# Reshaping a minibinder against an arrestin-like domain

The target, an arrestin-like N-terminal domain-containing protein from Planctomycetota: MIQIKIENEASVFTPGDQINGVVHWSDLTGDSLEVRLIWFTIGKGDRDFELVATHRVVSYGPSGSERFQFEAPRRPQSFSGKLISLQWAIEAIVFPDQDAARVDLVISNSGQEINIAESSE

The starting design, an 84-residue minibinder: ELLDKRIFKAENGPDGTVYEVYIEYEKDGKEYAIANLVFSANEDGTPNWDDAGDFTLVDLETDEKVIVEKDDPEYEELLEIAKQ

The predicted pose of the binder on its target:
């Protein structure tokens, strides 16, 4: 079991903000655990993604917890587009099994996802 | 001027590829985005910029959005920014 908790249950950040959290895990059998800051696209086409930052758990064992901190990047911003959306996330992955947990984030200048969806007529 | 450029394959399947482009740029100390810029691929799979439709210009400070149509005077200038 892997669980990610973001400080103050925050899910929205502005570039330069500190994203503070704790990863909790129990009954893991893998070799290593990483916490990652990523973005990816949602849509019908190819899935684009980028691994922006990694926190490798230092005191990994079958169970434990560890704090992590990332800085919210300037770009790209979270948006909802005509055909695709871009979403940020914190993801914790155990290797080699690749069991994972994920918490979705919004990173934008305005503190809201940029909504650019086609207006209905 | 160009701050960020993302070109996505928003659709990719048996009916062909559709690209969607998201650009952030700066002009006169203000930041803007070009979004919803959508077009099909050429026969060789490359972007067909001539197929581009209307798109949205976003003022990133205010979230104000304006649709830029092909006959608008700034359309070609903004499209050229996206092509960089």
């Amino acid at each position: 079991m892997i669980q990610i908790k973001i400080e103050n249950e925050a899910s929205v950040f502005t570039p330069g903000d500190q994203i503070n959290g704790v990863v909790h895990w129990s009954d893991l059998t893998g070799d290593s655990l990483e916490v990652r800051l990523i973005w990816f696209t949602i849509g019908k086409g190819d899935r684009d993604f980028e691994l922006v930052a990694t926190h490798r758990v230092v005191s990994y064992g079958p169970s434990g917890s560890e704090r992590f901190q990332f800085e919210a990047p300037r770009r790209p911003q979270s948006f909802s587009g005509k055909l695709i959306s871009l979403q940020w996330a914190i993801e914790a992955i155990v290797f080699p099994d690749q069991d994972a947990a994920r918490v979705d984030l919004v990173i934008s200048n305005s503190g809201q996802e940029i909504n650019i969806a086609e207006s209905s007529e | 001027e160009l701050l960020d450029k993302r070109i996505f394959k928003a659709e990719n399947g048996p009916d062909g590829t559709v690209y969607e482009v998201y650009i952030e740029y700066e002009k006169d100390g203000k930041e803007y985005a070009i979004a919803n810029l959508v077009f099909s691929a050429n026969e060789d799979g490359t972007p067909n910029w001539d197929d581009a439709g209307d798109f949205t210009l976003v003022d990133l400070e205010t979230d104000e959005k304006v649709i830029v149509e092909k006959d608008d005077p700034e359309y070609e200038e903004l499209l050229e920014i996206a092509k960089q």

The site consisted largely of target loops. The binder's first strand ran along target Gly45 and Asp46, while its second and third strands faced a loop carrying basic Arg74, Arg75 and Lys82 and hydrophobic Phe79 and Leu83. The binder's sheet also met Ile116 in the target's C-terminal tail.

All structures and effects on binding described here were computed, and none was measured in a laboratory.

## The Lys82 loop and its surroundings

The predicted verdict on E11K+E20N was essentially unchanged binding, so the starting design stayed. On the binder's second strand, Glu20 had hydrogen-bonded to the backbone of target Lys82, Leu83 and Ile84, a stretch the shorter Asn20 hardly reached. On the first strand, binder Lys11 gained a backbone hydrogen bond to target Lys44, while bonds to target Gly45 and Asp46 were lost. One swap may have offset the other, but neither was tried alone.

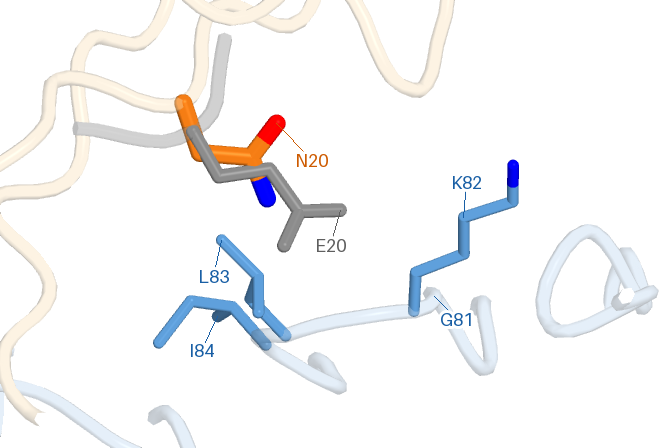
E20N, with the old side chain gray, the new one orange, and target Gly81, Lys82, Leu83 and Ile84 blue. These views use one predicted model apiece and draw its polar contacts as dashes; the text follows the consensus of the predictions, so the two can differ.

Following F8M, predicted binding to the target was reduced. Phe8, on the binder's first strand, had nestled against target Trp39, Thr41, Asp48 and Ile84. The methionine variant could not be placed reliably, so its contacts were unknown, but a flexible chain plausibly covered this patch less well than a broad, rigid ring.

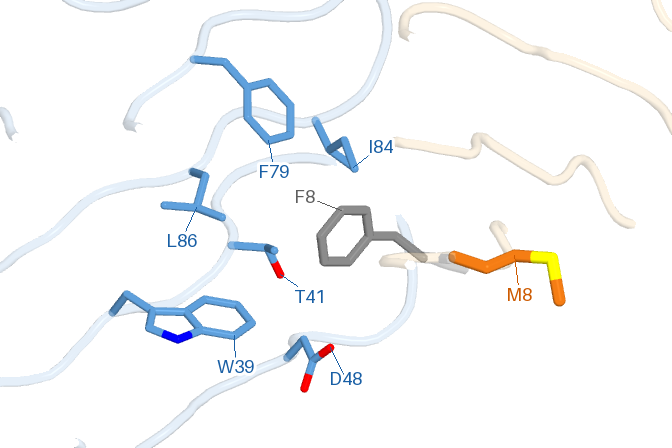
F8M beside target Trp39, Thr41, Asp48, Phe79, Ile84 and Leu86.

In silico, A35E raised the expected affinity greatly and became the best design so far. Ala35, on the binder's third strand, had touched only target Ile116. Glutamate kept that contact and reached target Lys82 to form a salt bridge. Binder Glu20 and Leu37 also settled against that lysine, while binder Asn36 let go of it. Giving the positive charge an acidic partner probably drove the gain.

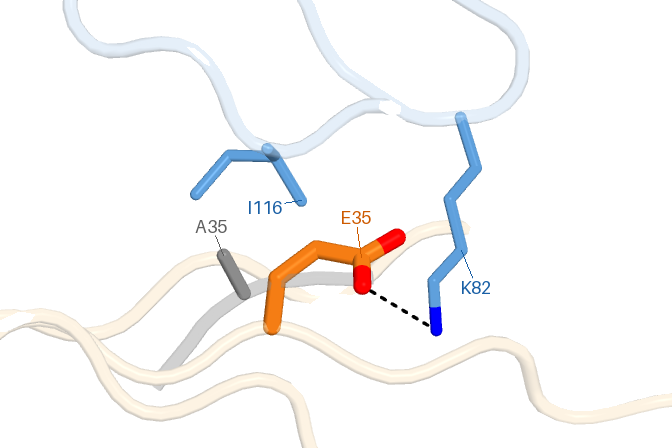
A35E with target Lys82 and Ile116.

With E20Q+E24L, the modelled complex seemed more loosely bound than the best design so far. Both swaps removed a charge from the binder's second strand. Gln20 kept the hydrogen bonds to target Leu83 and Ile84 but lost the one to Lys82. Leu24 merely leaned on target Arg75, where glutamate had formed a salt bridge and also bonded to target Gln77. Bridges from binder Glu31 to target Arg75 and binder Glu35 to target Lys82 vanished too, suggesting a broad loss of charge pairing.

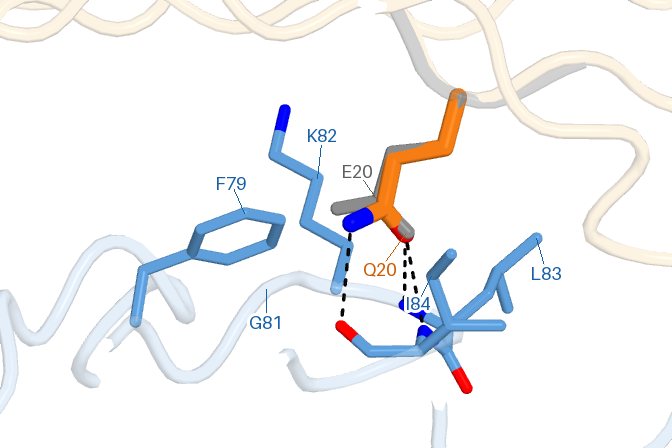
E20Q facing target Phe79 and Gly81 through Ile84.

The E20L variant looked like a worse binder in the prediction than the best design so far. Leucine touched target Ile84, but its side chain could not hydrogen-bond to the loop's backbone. The bridge from binder Glu35 to target Lys82 also disappeared, and a new bond from binder Thr56 to that lysine apparently did not compensate.

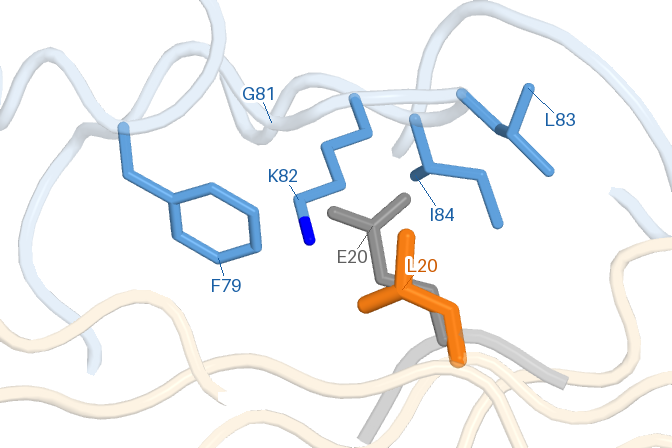
E20L near target Phe79 and Gly81 through Ile84.

When edited by K9F+E20D+L37R, the binder was predicted to hold the target less strongly. Binder Phe9 lost the backbone hydrogen bond that lysine had made with target Asp46. Binder Asp20 kept the negative charge but, being shorter, missed the bonds to the loop's backbone. On the third strand, binder Arg37 gave up contact with target Lys82 and brought a like charge near target Lys44. Any of these could have hurt.

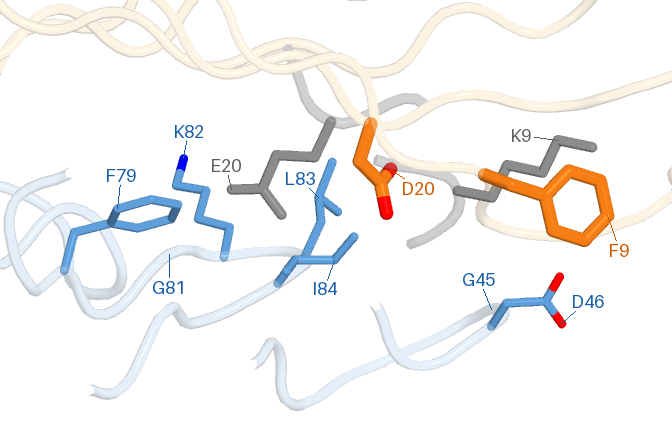
E20D and K9F with target Gly45, Asp46, Phe79 and Gly81 through Ile84.

## The target's C-terminal tail

The computed verdict on L3M+T56V+D63N was improved binding, and all three swaps were carried forward. Binder Met3 lay against target Arg75 as leucine had. On the binder's fourth strand, Val56 replaced threonine's hydroxyl with a methyl group, plausibly a better match for its existing neighbour, target Ile116. On the fifth, Asn63 only grazed target Ser110 and Gln112. Binder Glu31 gained a hydrogen bond to target Asn109, but no single swap could be credited.

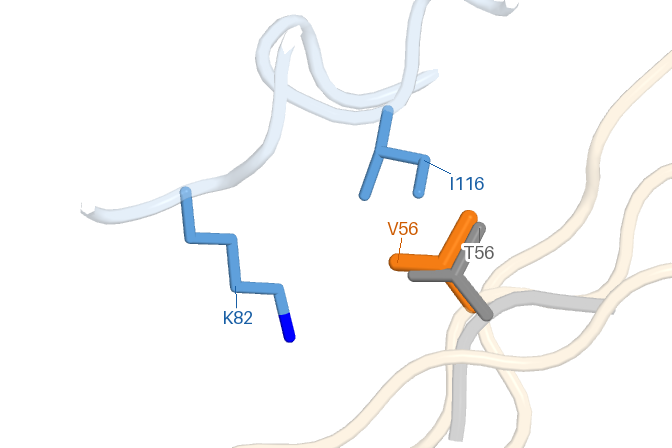
T56V beside target Lys82 and Ile116.

Following L60M, modelled binding was enhanced, and this swap was kept too. Leu60, in a binder loop, had rested on target Ile114. Methionine retained that contact, reached target Gln77 and formed a backbone hydrogen bond with target Ser110. Nearby, binder Ala33 met target Ile114 and binder Asn63 bonded to the backbone of target Glu113, although a bond to target Asn115 was lost. The longer, unbranched side chain may have helped the tail settle against the binder.

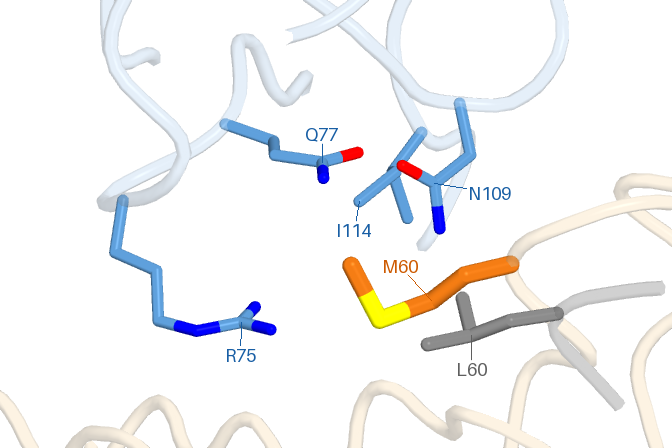
L60M among target Arg75, Gln77, Asn109 and Ile114.

## The surface around Phe79 and Ile84

In silico, F8T lowered the expected affinity. The binder's small Thr8 touched target Gly45 and Ile84 but abandoned Trp39, Thr41, Asp48 and Phe79. Binder Arg6 picked up contact with target Trp39 and a salt bridge to Asp48, while binder Ala10 lost its backbone bond to target Gly45. As with methionine, the missing ring was the likely problem.

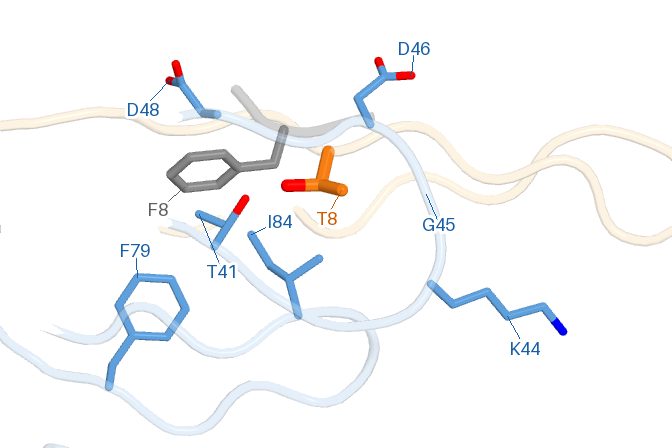
F8T with target residues including Thr41, Gly45, Asp48, Phe79 and Ile84.

With M3L+Y22V, the predicted complex seemed more tightly bound, making this the best design so far. Binder position 3 returned to leucine, still against target Arg75. On the binder's second strand, Val22 touched target Phe79 and Ile116 just as tyrosine had. Binder Glu24 gained contact with target Gln77, while binder Glu31 lost its bridge to target Arg74. A smaller side chain may have eased crowding, but the contacts did not clearly explain the gain.

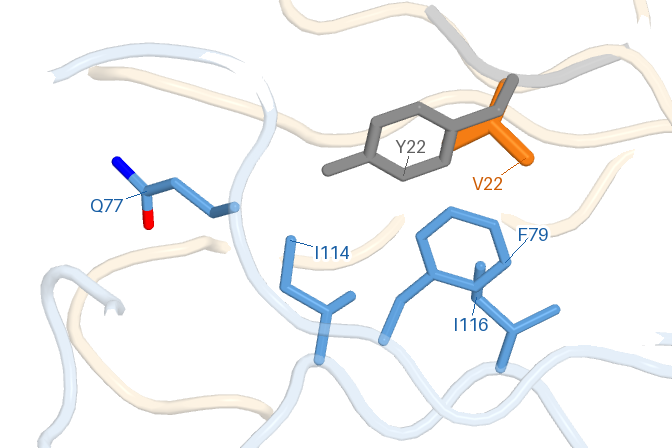
Y22V among target Gln77, Phe79, Ile114 and Ile116.

The E20Y variant was modelled as a far worse binder than the best design so far. Tyrosine lay against target Gly81 and Ile84 but made none of glutamate's hydrogen bonds to the backbone. The binder's first strand also lost contacts with target Trp39, Asp46 and Leu83, suggesting that the bulky ring disturbed the neighbouring fit.

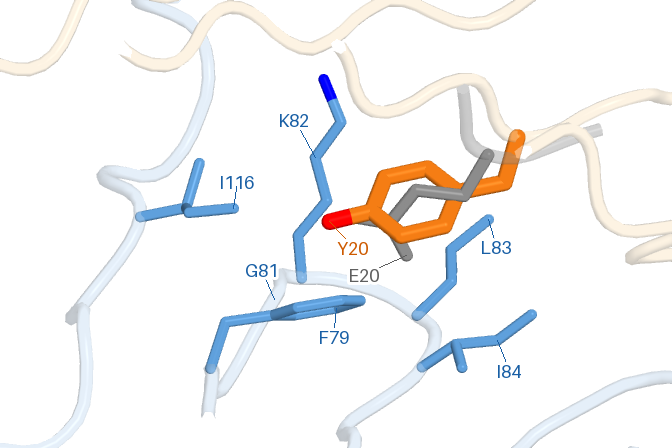
E20Y beside target Phe79, Gly81 through Ile84, and Ile116.

## Polar contacts at Arg75, Asp46 and Ser110

Once edited by E24Q, the binder was expected to bind less strongly. Binder Glu24 had formed a salt bridge with target Arg75 and a hydrogen bond to the backbone of target Gln77, whereas glutamine only skimmed that loop. Because the two side chains are nearly the same size, the comparison pointed to charge as the useful feature.

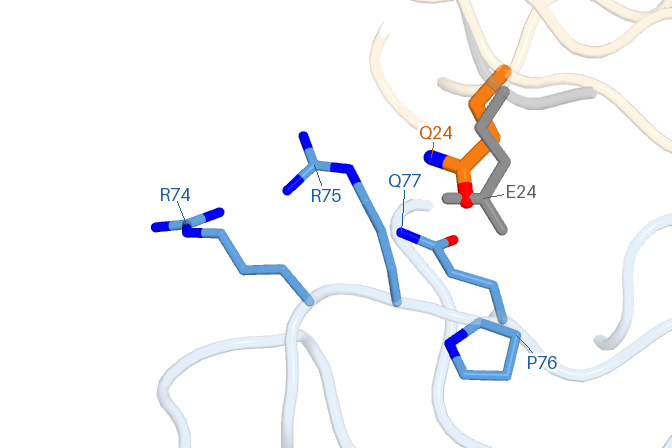
E24Q facing target Arg74, Arg75, Pro76 and Gln77.

The predicted verdict on N12H was roughly unchanged binding, and the swap was not kept. On the binder's first strand, histidine preserved asparagine's hydrogen bond to target Asp46 while resting against target Gly45 instead. Either polar side chain seemed able to serve.

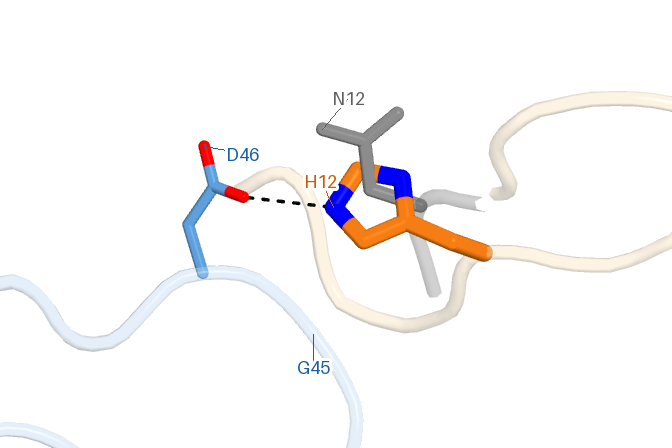
N12H next to target Gly45 and Asp46.

Following E61K, computed binding was reduced. Glu61, in a binder loop, had only brushed target Asn109 and Ser110, and lysine brushed Ser110 alone. Binder Glu24 also fitted less closely against target Gln77, but these small changes explained little. Reversing the charge may have weakened longer-range attraction to the target's basic residues.

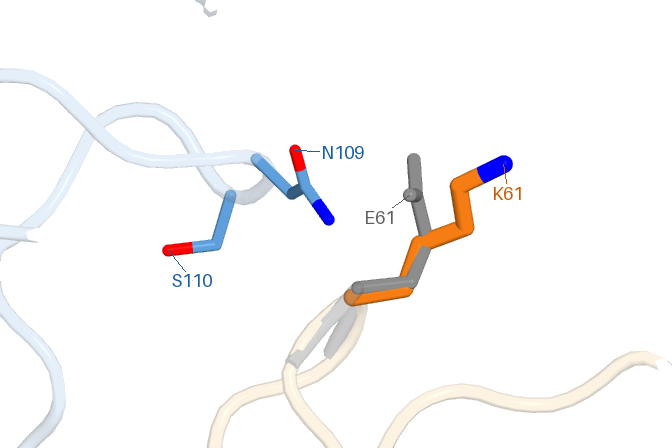
E61K near target Asn109 and Ser110.

## Across the binder's sheet

In silico, A10I+V56F lowered the expected affinity sharply. Binder Ala10 had sat against target Leu83 with its backbone bonded to target Gly45, and binder Val56 had met target Ile116. No dependable arrangement of the new complex emerged. Both swaps added bulk, so crowding at either position was a possible cause.

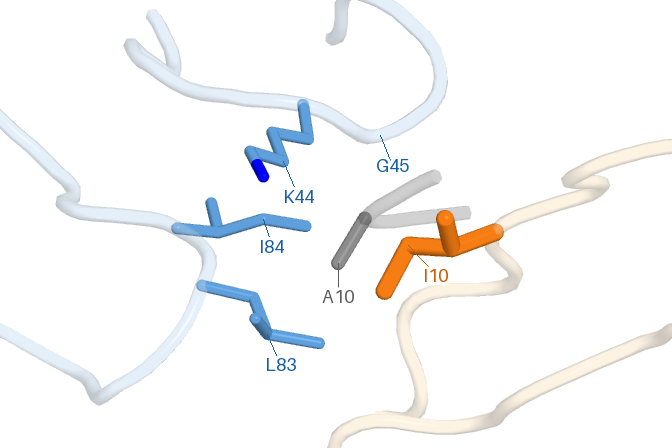
A10I with target Lys44, Gly45, Leu83 and Ile84.

With E24Q+E31Y+E35L, the complex seemed far more loosely bound in the prediction, and the binder's placement was uncertain. These swaps removed the acidic partners of target Arg75 (binder Glu24 and Glu31) and of target Lys82 (binder Glu35). Lost charge pairing was the likely cause. E24Q had already hurt alone, but the effects of the other two could not be separated.

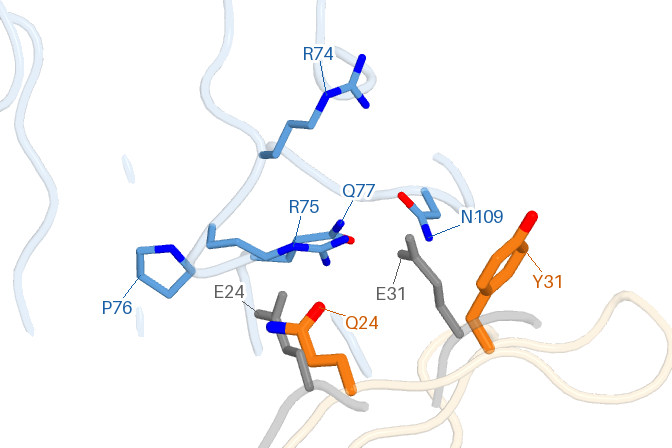
E24Q and E31Y, laid onto the earlier design's pose, with target Arg74 through Gln77 and Asn109.

The V56I+M60L+N63D variant looked, as computed, like a far worse binder than the best design so far. Binder Ile56 kept target Ile116 and added Lys82, though binder Asp54 lost its backbone bond to that lysine. Binder Leu60 held target Ile114 but released Gln77, Asn109 and Ser110. Binder Asp63 still bonded to target Gln112 but no longer to the backbone of Glu113 and Asn115, perhaps because aspartate lacks asparagine's side-chain hydrogen-bond donor. Only position 60 had been tested alone, and there too methionine was favored.

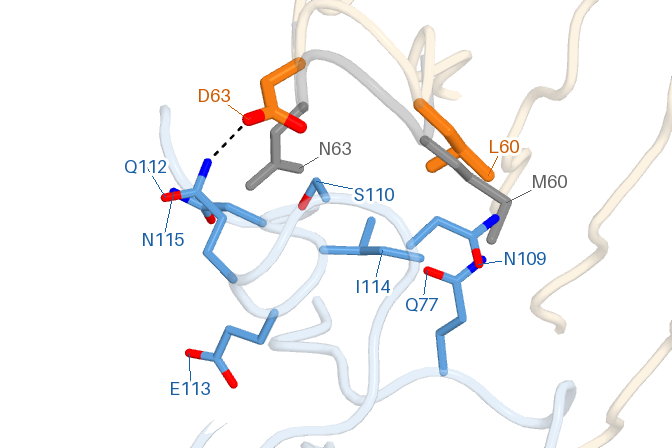
M60L and N63D with target Gln77, Asn109, Ser110 and Gln112 through Asn115.

When edited by E20F+V22Y, the binder was predicted to bind much less strongly. Binder Phe20 spread over target Phe79, Gly81, Ile84 and Ile116 but offered no hydrogen bonds, while binder Tyr22 kept valine's partners. Binder Glu35 also lost its salt bridge to target Lys82. Added hydrophobic contact apparently could not replace the polar interactions.

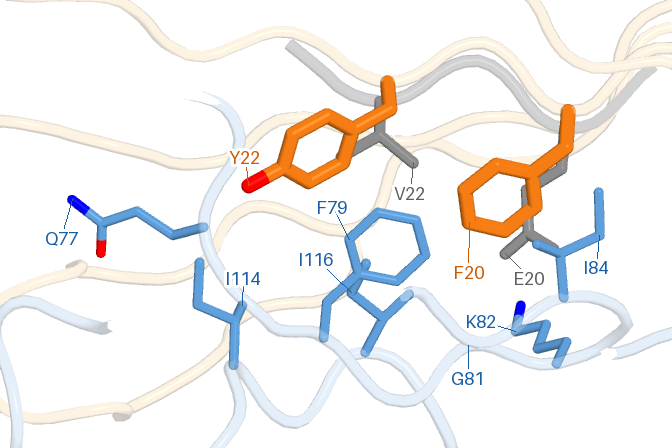
E20F and V22Y among target residues including Phe79, Gly81, Lys82, Ile84 and Ile116.

## The whole interface

The best design overall carried Y22V+A35E+T56V+L60M+D63N. It was predicted to bind far better than the start, and its interface was modelled with confidence.

Its sequence: ELLDKRIFKAENGPDGTVYEVVIEYEKDGKEYAIENLVFSANEDGTPNWDDAGDFVLVDMETNEKVIVEKDDPEYEELLEIAKQ

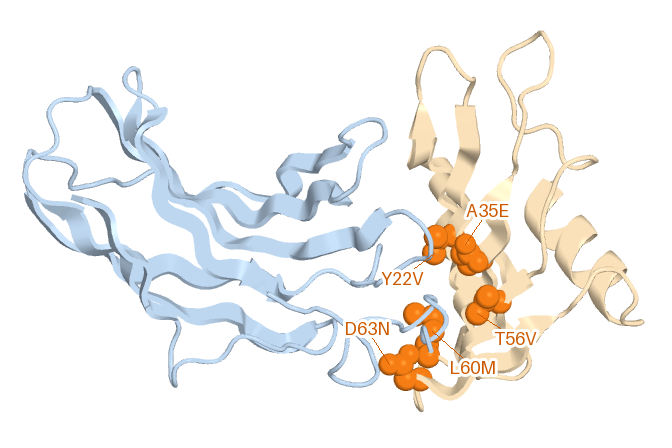
The final complex, with the target pale blue, the binder pale orange, and side chains that differ from the start as orange spheres.

Against this target, the predictions favored a sheet that presented acids to the basic loop: binder Glu35 for target Lys82, and binder Glu24, probably aided by Glu31, for target Arg75. They also favored glutamate at binder position 20, with the reach and chemistry to bond to the target's backbone from Lys82 to Ile84. Every variant replacing it fared worse, except the one pairing asparagine with E11K in the starting design.

Around these polar contacts, the predictions favored an aromatic ring at binder position 8 for the target's Trp39 patch, and methionine at 60 for its tail. Compact valines at binder positions 22 and 56 and asparagine at 63 also appeared suitable, though each arrived alongside other swaps. The changes to avoid were neutralizing the interface glutamates, removing the ring at 8, placing a hydrophobic or aromatic side chain at 20, putting lysine at 61, and enlarging positions 10 and 56 together.